Interviewer: The target is the hydrogenase expression protein HupH from Alteromonadaceae: MTEELIFMTSNAEKTGNVMPLLHQIRHALSQLIERQEQTTIDLRRLPLSASEEAQLEAFLGHGEVKADIQALGDTVLIESRYAGVWLEIHYNEDVEIMGKYVHICTCPPIIKSQPEDMVLSLSNIVSDIHSLSHQSSDETAKED

The starting design is a 76-residue minibinder: QSYEYRRRKLEKQIEKLKEEIEELKNKIKSLEAELEDDDGDDEDKRKIKEELAEARRKLRIAQYKLEIFQKSLQNQ

Where does it sit?

Designer: Its two helices lie across the target's strands around His90 and Tyr101, a loop around Leu72, and a helical stretch from Asp117 to Asp128. Every structure and outcome here is computed, not measured.

Interviewer: Is a binder variant with arginine 46 to valine, arginine 57 to lysine and isoleucine 68 to phenylalanine stronger or weaker?

Designer: Weaker, the predictions say. Phe68 reaches the target's Thr40 and His103, but both arginines' salt bridges, to target Asp128 and Asp117, disappear. The starting design stays.

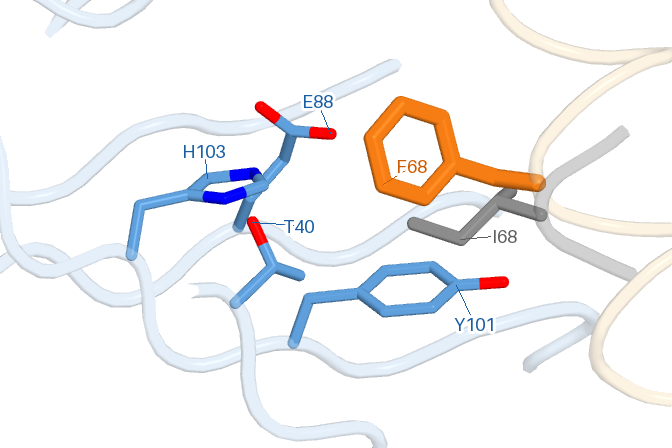
Isoleucine 68 to phenylalanine, with the old side chain gray, the new one orange, and target Thr40, Tyr101 and His103 blue. In every panel, a dashed line is a polar contact in that particular model; a bond that most other predictions lack is treated as absent in the text.

Interviewer: With arginine 6 to aspartate, lysine 16 to aspartate and leucine 17 to isoleucine, is binding tightened or loosened?

Designer: Greatly loosened, by the look of the model. Position 6 leaves the target's Arg44, while Ile17 still meets target Leu72. The added negative charges may suit the target's nearby Glu93 and Glu96 poorly.

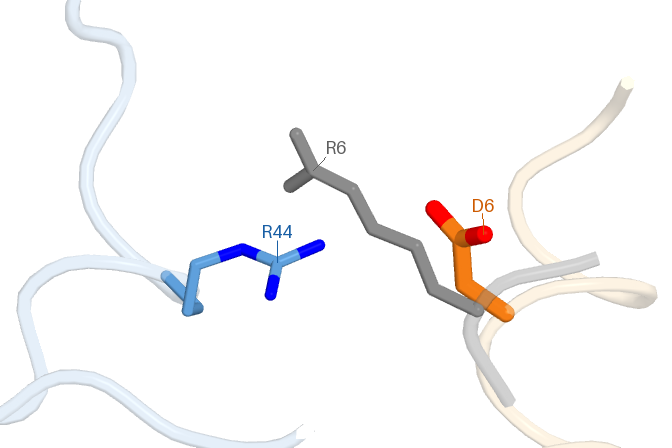
Arginine 6 to aspartate, beside target Arg44.

Interviewer: Tell me if lysine 16 to tryptophan, arginine 46 to aspartate and lysine 65 to leucine compromise binding.

Designer: No, predicted binding is intact, though nothing is carried forward. Trp16 rests against the target's Leu72 and Glu93. That may offset Asp46 facing a like charge, target Asp128, and Leu65 giving up hydrogen bonds to the target's loop backbone.

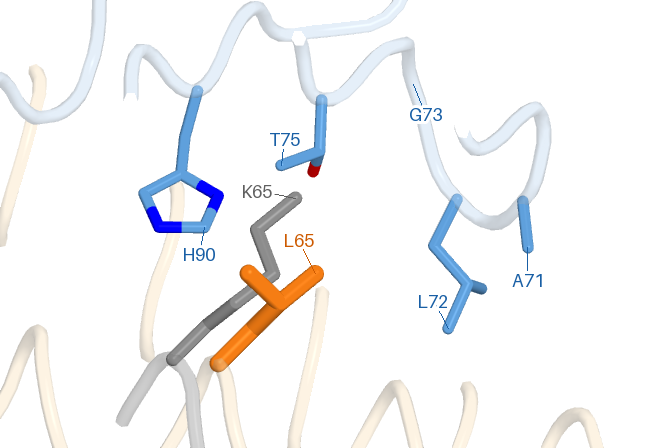
Lysine 65 to leucine, near target Leu72, Gly73 and His90.

Interviewer: Do glutamate 20 to aspartate, glutamate 50 to glutamine and lysine 65 to glycine favour binding or disfavour it?

Designer: They strongly disfavour it in the prediction. No reliable bound arrangement emerges, so contacts cannot explain it. Glycine removes the side chain lying against target His90 and may destabilise the binder's second helix.

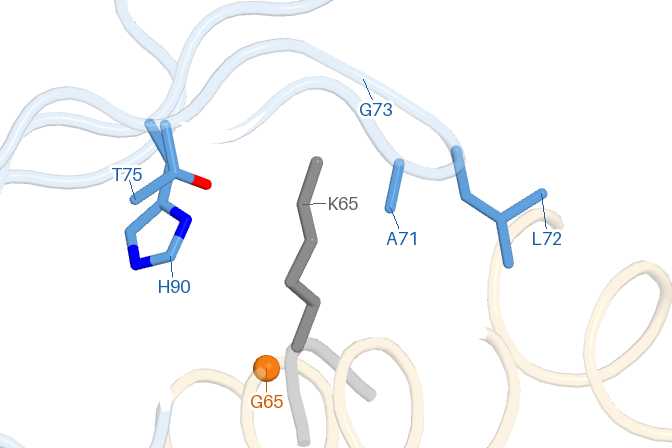
Lysine 65 to glycine, near target Leu72, Gly73 and His90.

Interviewer: Do arginine 6 to glutamine, lysine 16 to phenylalanine and alanine 53 to leucine disrupt association?

Designer: No, predicted association is promoted, and this becomes the best design so far. Gln6 removes a positive charge beside the target's Arg44. Phe16 and Leu53 press against target Leu72 and Asp117, which their predecessors only grazed. Less repulsion and fuller packing may both help.

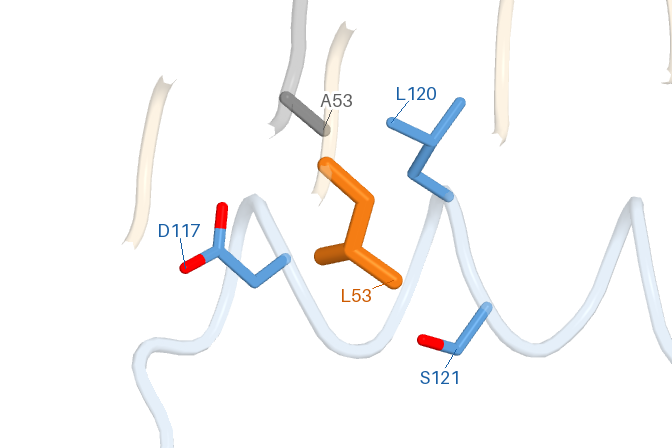
Alanine 53 to leucine, near target Asp117, Leu120 and Ser121.

Interviewer: Do glutamate 20 to alanine, glutamate 23 to serine and asparagine 75 to histidine leave the target bound more firmly?

Designer: No, about as firmly in the model, so they aren't kept. Ala20 has less contact with target Leu72, position 23 stays off the interface, and His75 still lies against target Arg45, minus a hydrogen bond.

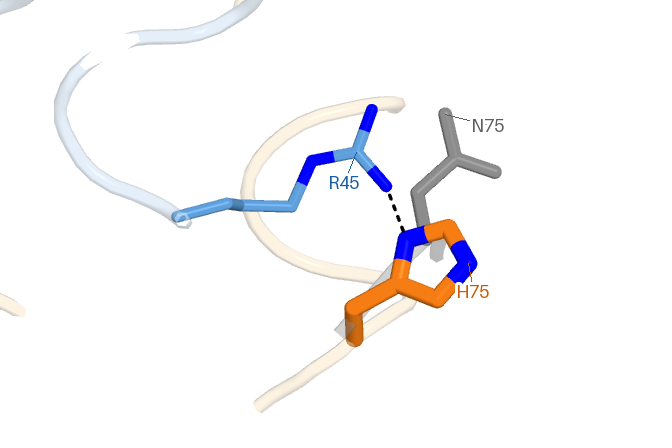
Asparagine 75 to histidine, beside target Arg45.

Interviewer: Is the variant with lysine 9 to tyrosine, leucine 17 to arginine and lysine 65 to glutamine stronger or weaker?

Designer: Much weaker, as predicted. Tyr9 gains a hydrogen bond to target Asn92, but Arg17 puts a charge against the target's hydrophobic Leu72, plausibly a poor match. Gln65 bonds to target Gly73 and Thr75, losing Ala71, Leu72 and His90.

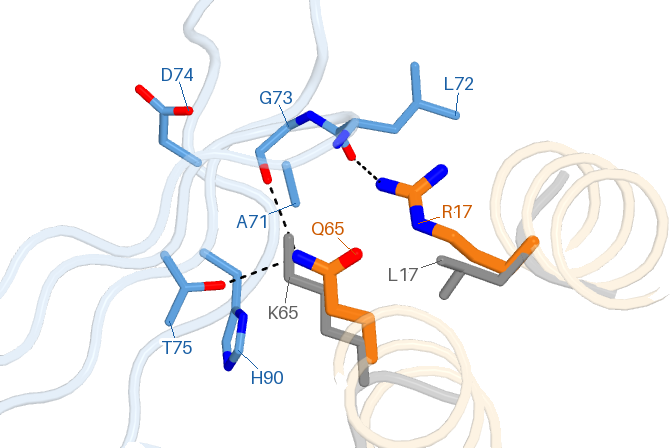
Lysine 65 to glutamine and leucine 17 to arginine, around target Ala71, Leu72, Gly73 and Thr75.

Interviewer: With glutamate 50 to lysine, alanine 62 to aspartate and lysine 65 to methionine, is binding tightened or loosened?

Designer: Loosened, going by the model. Lys50 gains a salt bridge to target Asp128, but Met65 cannot make the lysine's hydrogen bonds to the target loop. Asp62 brings a charge near that loop, and the binder's Phe16 and Ile61 lose their packing there.

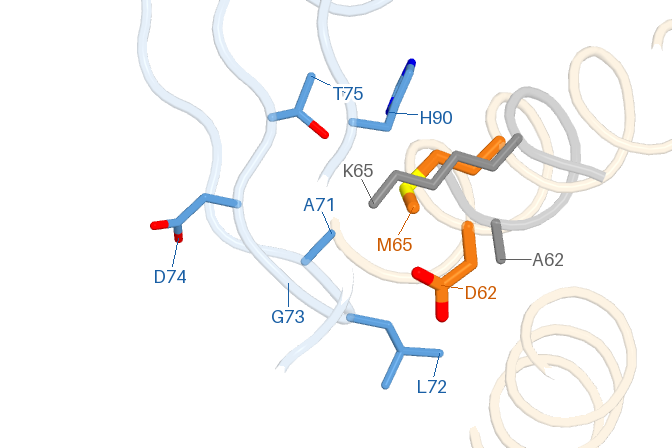
Lysine 65 to methionine and alanine 62 to aspartate, near target Ala71, Leu72 and Gly73.

Interviewer: Tell me if leucine 10 to phenylalanine, arginine 56 to lysine and phenylalanine 69 to tyrosine compromise binding.

Designer: Yes, predicted binding is compromised. Phe10 gains packing against target Met98, Tyr69 keeps target His90 and Met98, and position 56 remains marginal. The contacts don't explain the decline.

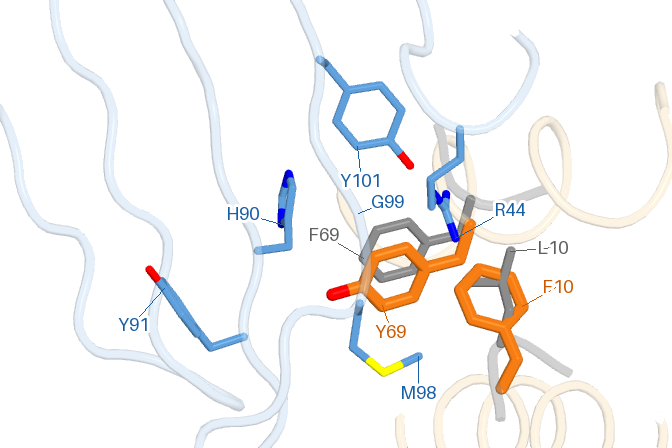
Phenylalanine 69 to tyrosine and leucine 10 to phenylalanine, near target His90 and Met98.

Interviewer: Do phenylalanine 16 to arginine, arginine 60 to alanine and tyrosine 64 to phenylalanine favour binding or disfavour it?

Designer: The model disfavours them heavily. Position 16 leaves the target's Leu72, and position 60 its Pro109 and Gln114. Lacking a hydroxyl, Phe64 loses hydrogen bonds to target Glu88 and His103. Any of these could matter.

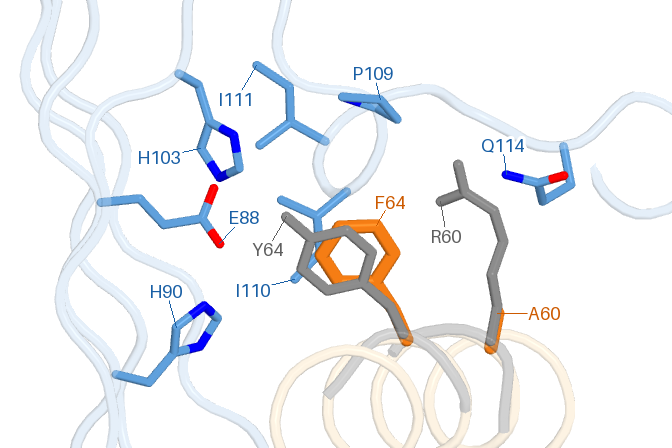
Tyrosine 64 to phenylalanine and arginine 60 to alanine, near target Glu88, His103, Pro109 and Gln114.

Interviewer: Do glutamine 13 to leucine, arginine 56 to asparagine and phenylalanine 69 to tryptophan disrupt association?

Designer: Yes, predicted association is severely disrupted. Leu13 keeps target Met98 and Asn56 stays marginal, but Trp69 loses Met98 and the binder's Tyr64 loses target His90. The larger ring may fit poorly.

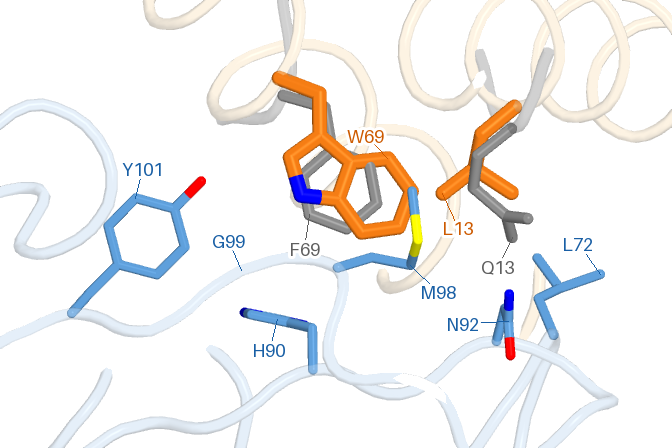
Phenylalanine 69 to tryptophan and glutamine 13 to leucine, near target His90 and Met98.

Interviewer: Do glutamine 13 to methionine, arginine 46 to leucine and alanine 62 to serine leave the target bound more firmly?

Designer: No, far less firmly in the model. Leu46 keeps target Asn124 but forfeits the salt bridge to Asp128, while contacts at 13 and 62 hardly change. An earlier variant lost that bridge without a net cost, so it may not be the whole explanation.

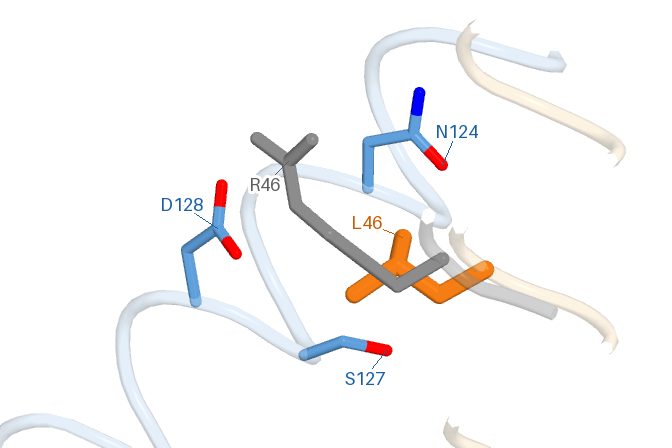
Arginine 46 to leucine, near target Asn124, Ser127 and Asp128.

Interviewer: Is the variant with phenylalanine 16 to isoleucine, arginine 46 to lysine and leucine 53 to lysine stronger or weaker?

Designer: It is predicted to be weaker. Lys46 preserves the bridge to target Asp128 and Lys53 still touches target Asp117. The smaller Ile16 no longer reaches target Leu72, a plausible cause.

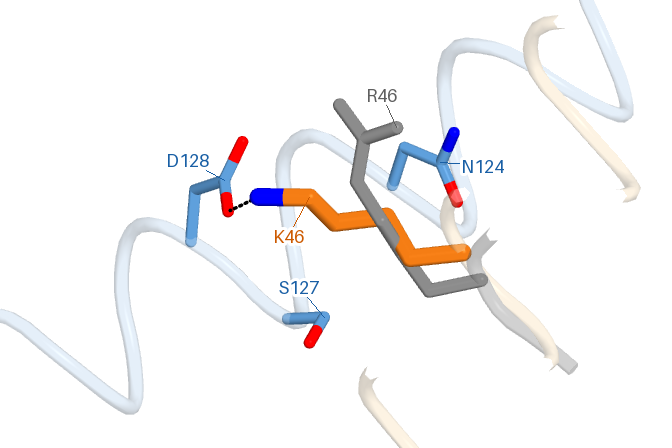
Arginine 46 to lysine, near target Asn124 and Asp128.

Interviewer: With glutamate 20 to methionine, tyrosine 64 to lysine and serine 72 to threonine, is binding tightened or loosened?

Designer: Sharply loosened, judging by the prediction. Lys64 loses the ring's packing and its hydrogen bonds to target Glu88 and His103. Thr72 trades the target's Asp42 and Tyr101 for Met98. Met20 keeps target Leu72, but the binder's Phe16 and Leu17 slip off it.

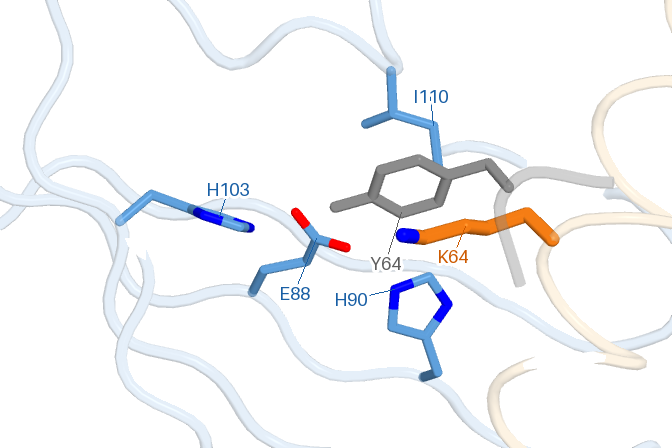
Tyrosine 64 to lysine, near target Glu88, His90, His103 and Ile110.

Interviewer: Tell me if arginine 60 to phenylalanine, isoleucine 68 to methionine and glutamine 76 to methionine compromise binding.

Designer: They don't; they strengthen predicted binding, giving a new best design so far. Phe60 trades a hydrogen bond to target Pro109 for packing against the hydrophobic Ile110. Met68 adds a backbone hydrogen bond with target Tyr101, Met76 settles against target Arg45, and the binder's Arg56 pairs with target Asp117. The credit can't be divided.

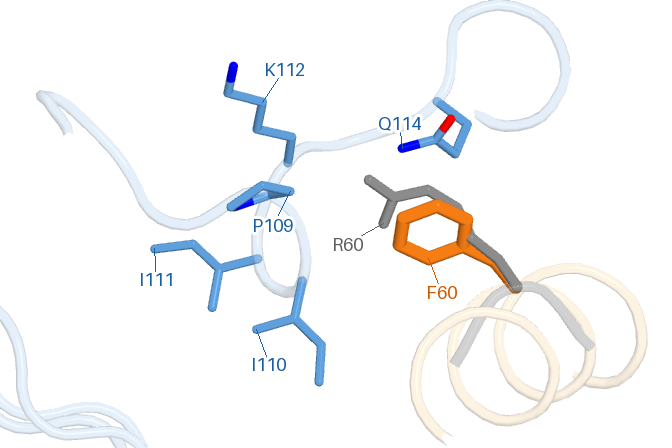
Arginine 60 to phenylalanine, near target Pro109, Ile110 and Gln114.

Interviewer: Do lysine 9 to arginine, glutamate 36 to alanine and glutamate 50 to lysine favour binding or disfavour it?

Designer: Neither, the model suggests, so they aren't kept. Arg9 adds a salt bridge to target Asp94 alongside Glu96, position 36 makes no steady contact, and Lys50 only brushes the target.

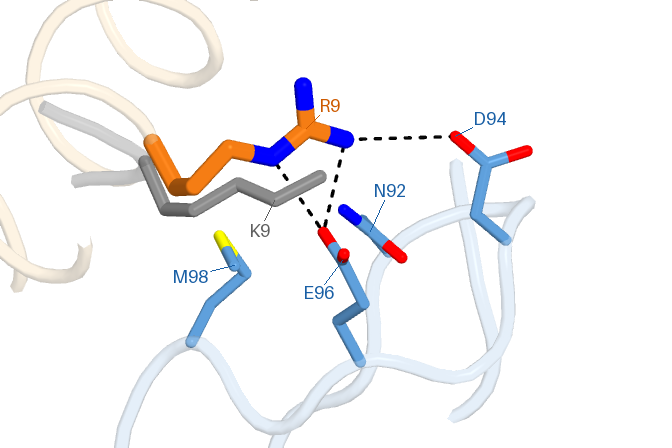
Lysine 9 to arginine, near target Asp94 and Glu96.

Interviewer: Which design comes out best overall?

Designer: The one carrying Gln6, Phe16, Leu53, Phe60, Met68 and Met76, predicted to bind better than the start, with a confident interface: QSYEYQRRKLEKQIEFLKEEIEELKNKIKSLEAELEDDDGDDEDKRKIKEELLEARRKLFIAQYKLEMFQKSLQNM

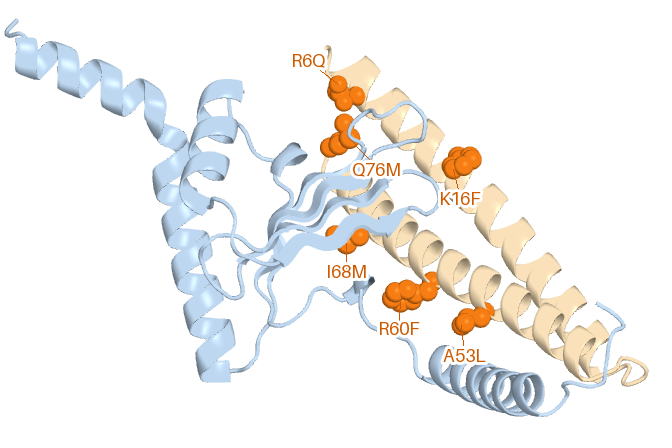
The final complex, target pale blue and binder pale orange, with side chains that differ from the start as orange spheres.

Interviewer: What does this target want from a binder?

Designer: Substitutions came in groups, so single positions are inferences. The predictions favour a core of binder Tyr64 bonding to target Glu88 and His103, Phe69 against target His90 and Met98, and Ser72 bonding to target Asp42 and Tyr101. Binder Lys65 suits the target's loop backbone, though one variant tolerated leucine.

Around that, they favour hydrophobic packing: an aromatic at 16 and leucine at 17 on target Leu72, Leu53 by target Asp117, Phe60 on target Ile110, and methionines at 68 and 76 on target Tyr101 and Arg45. Neutral Gln6 suits target Arg44, and positive side chains at 9, 46 and 56 complement the target's acids, though extra salt bridges brought no evident gain. They argue against replacing Tyr64, enlarging Phe69, putting glycine at 65, or introducing charge at 17 or 62 beside the target's Leu72 loop.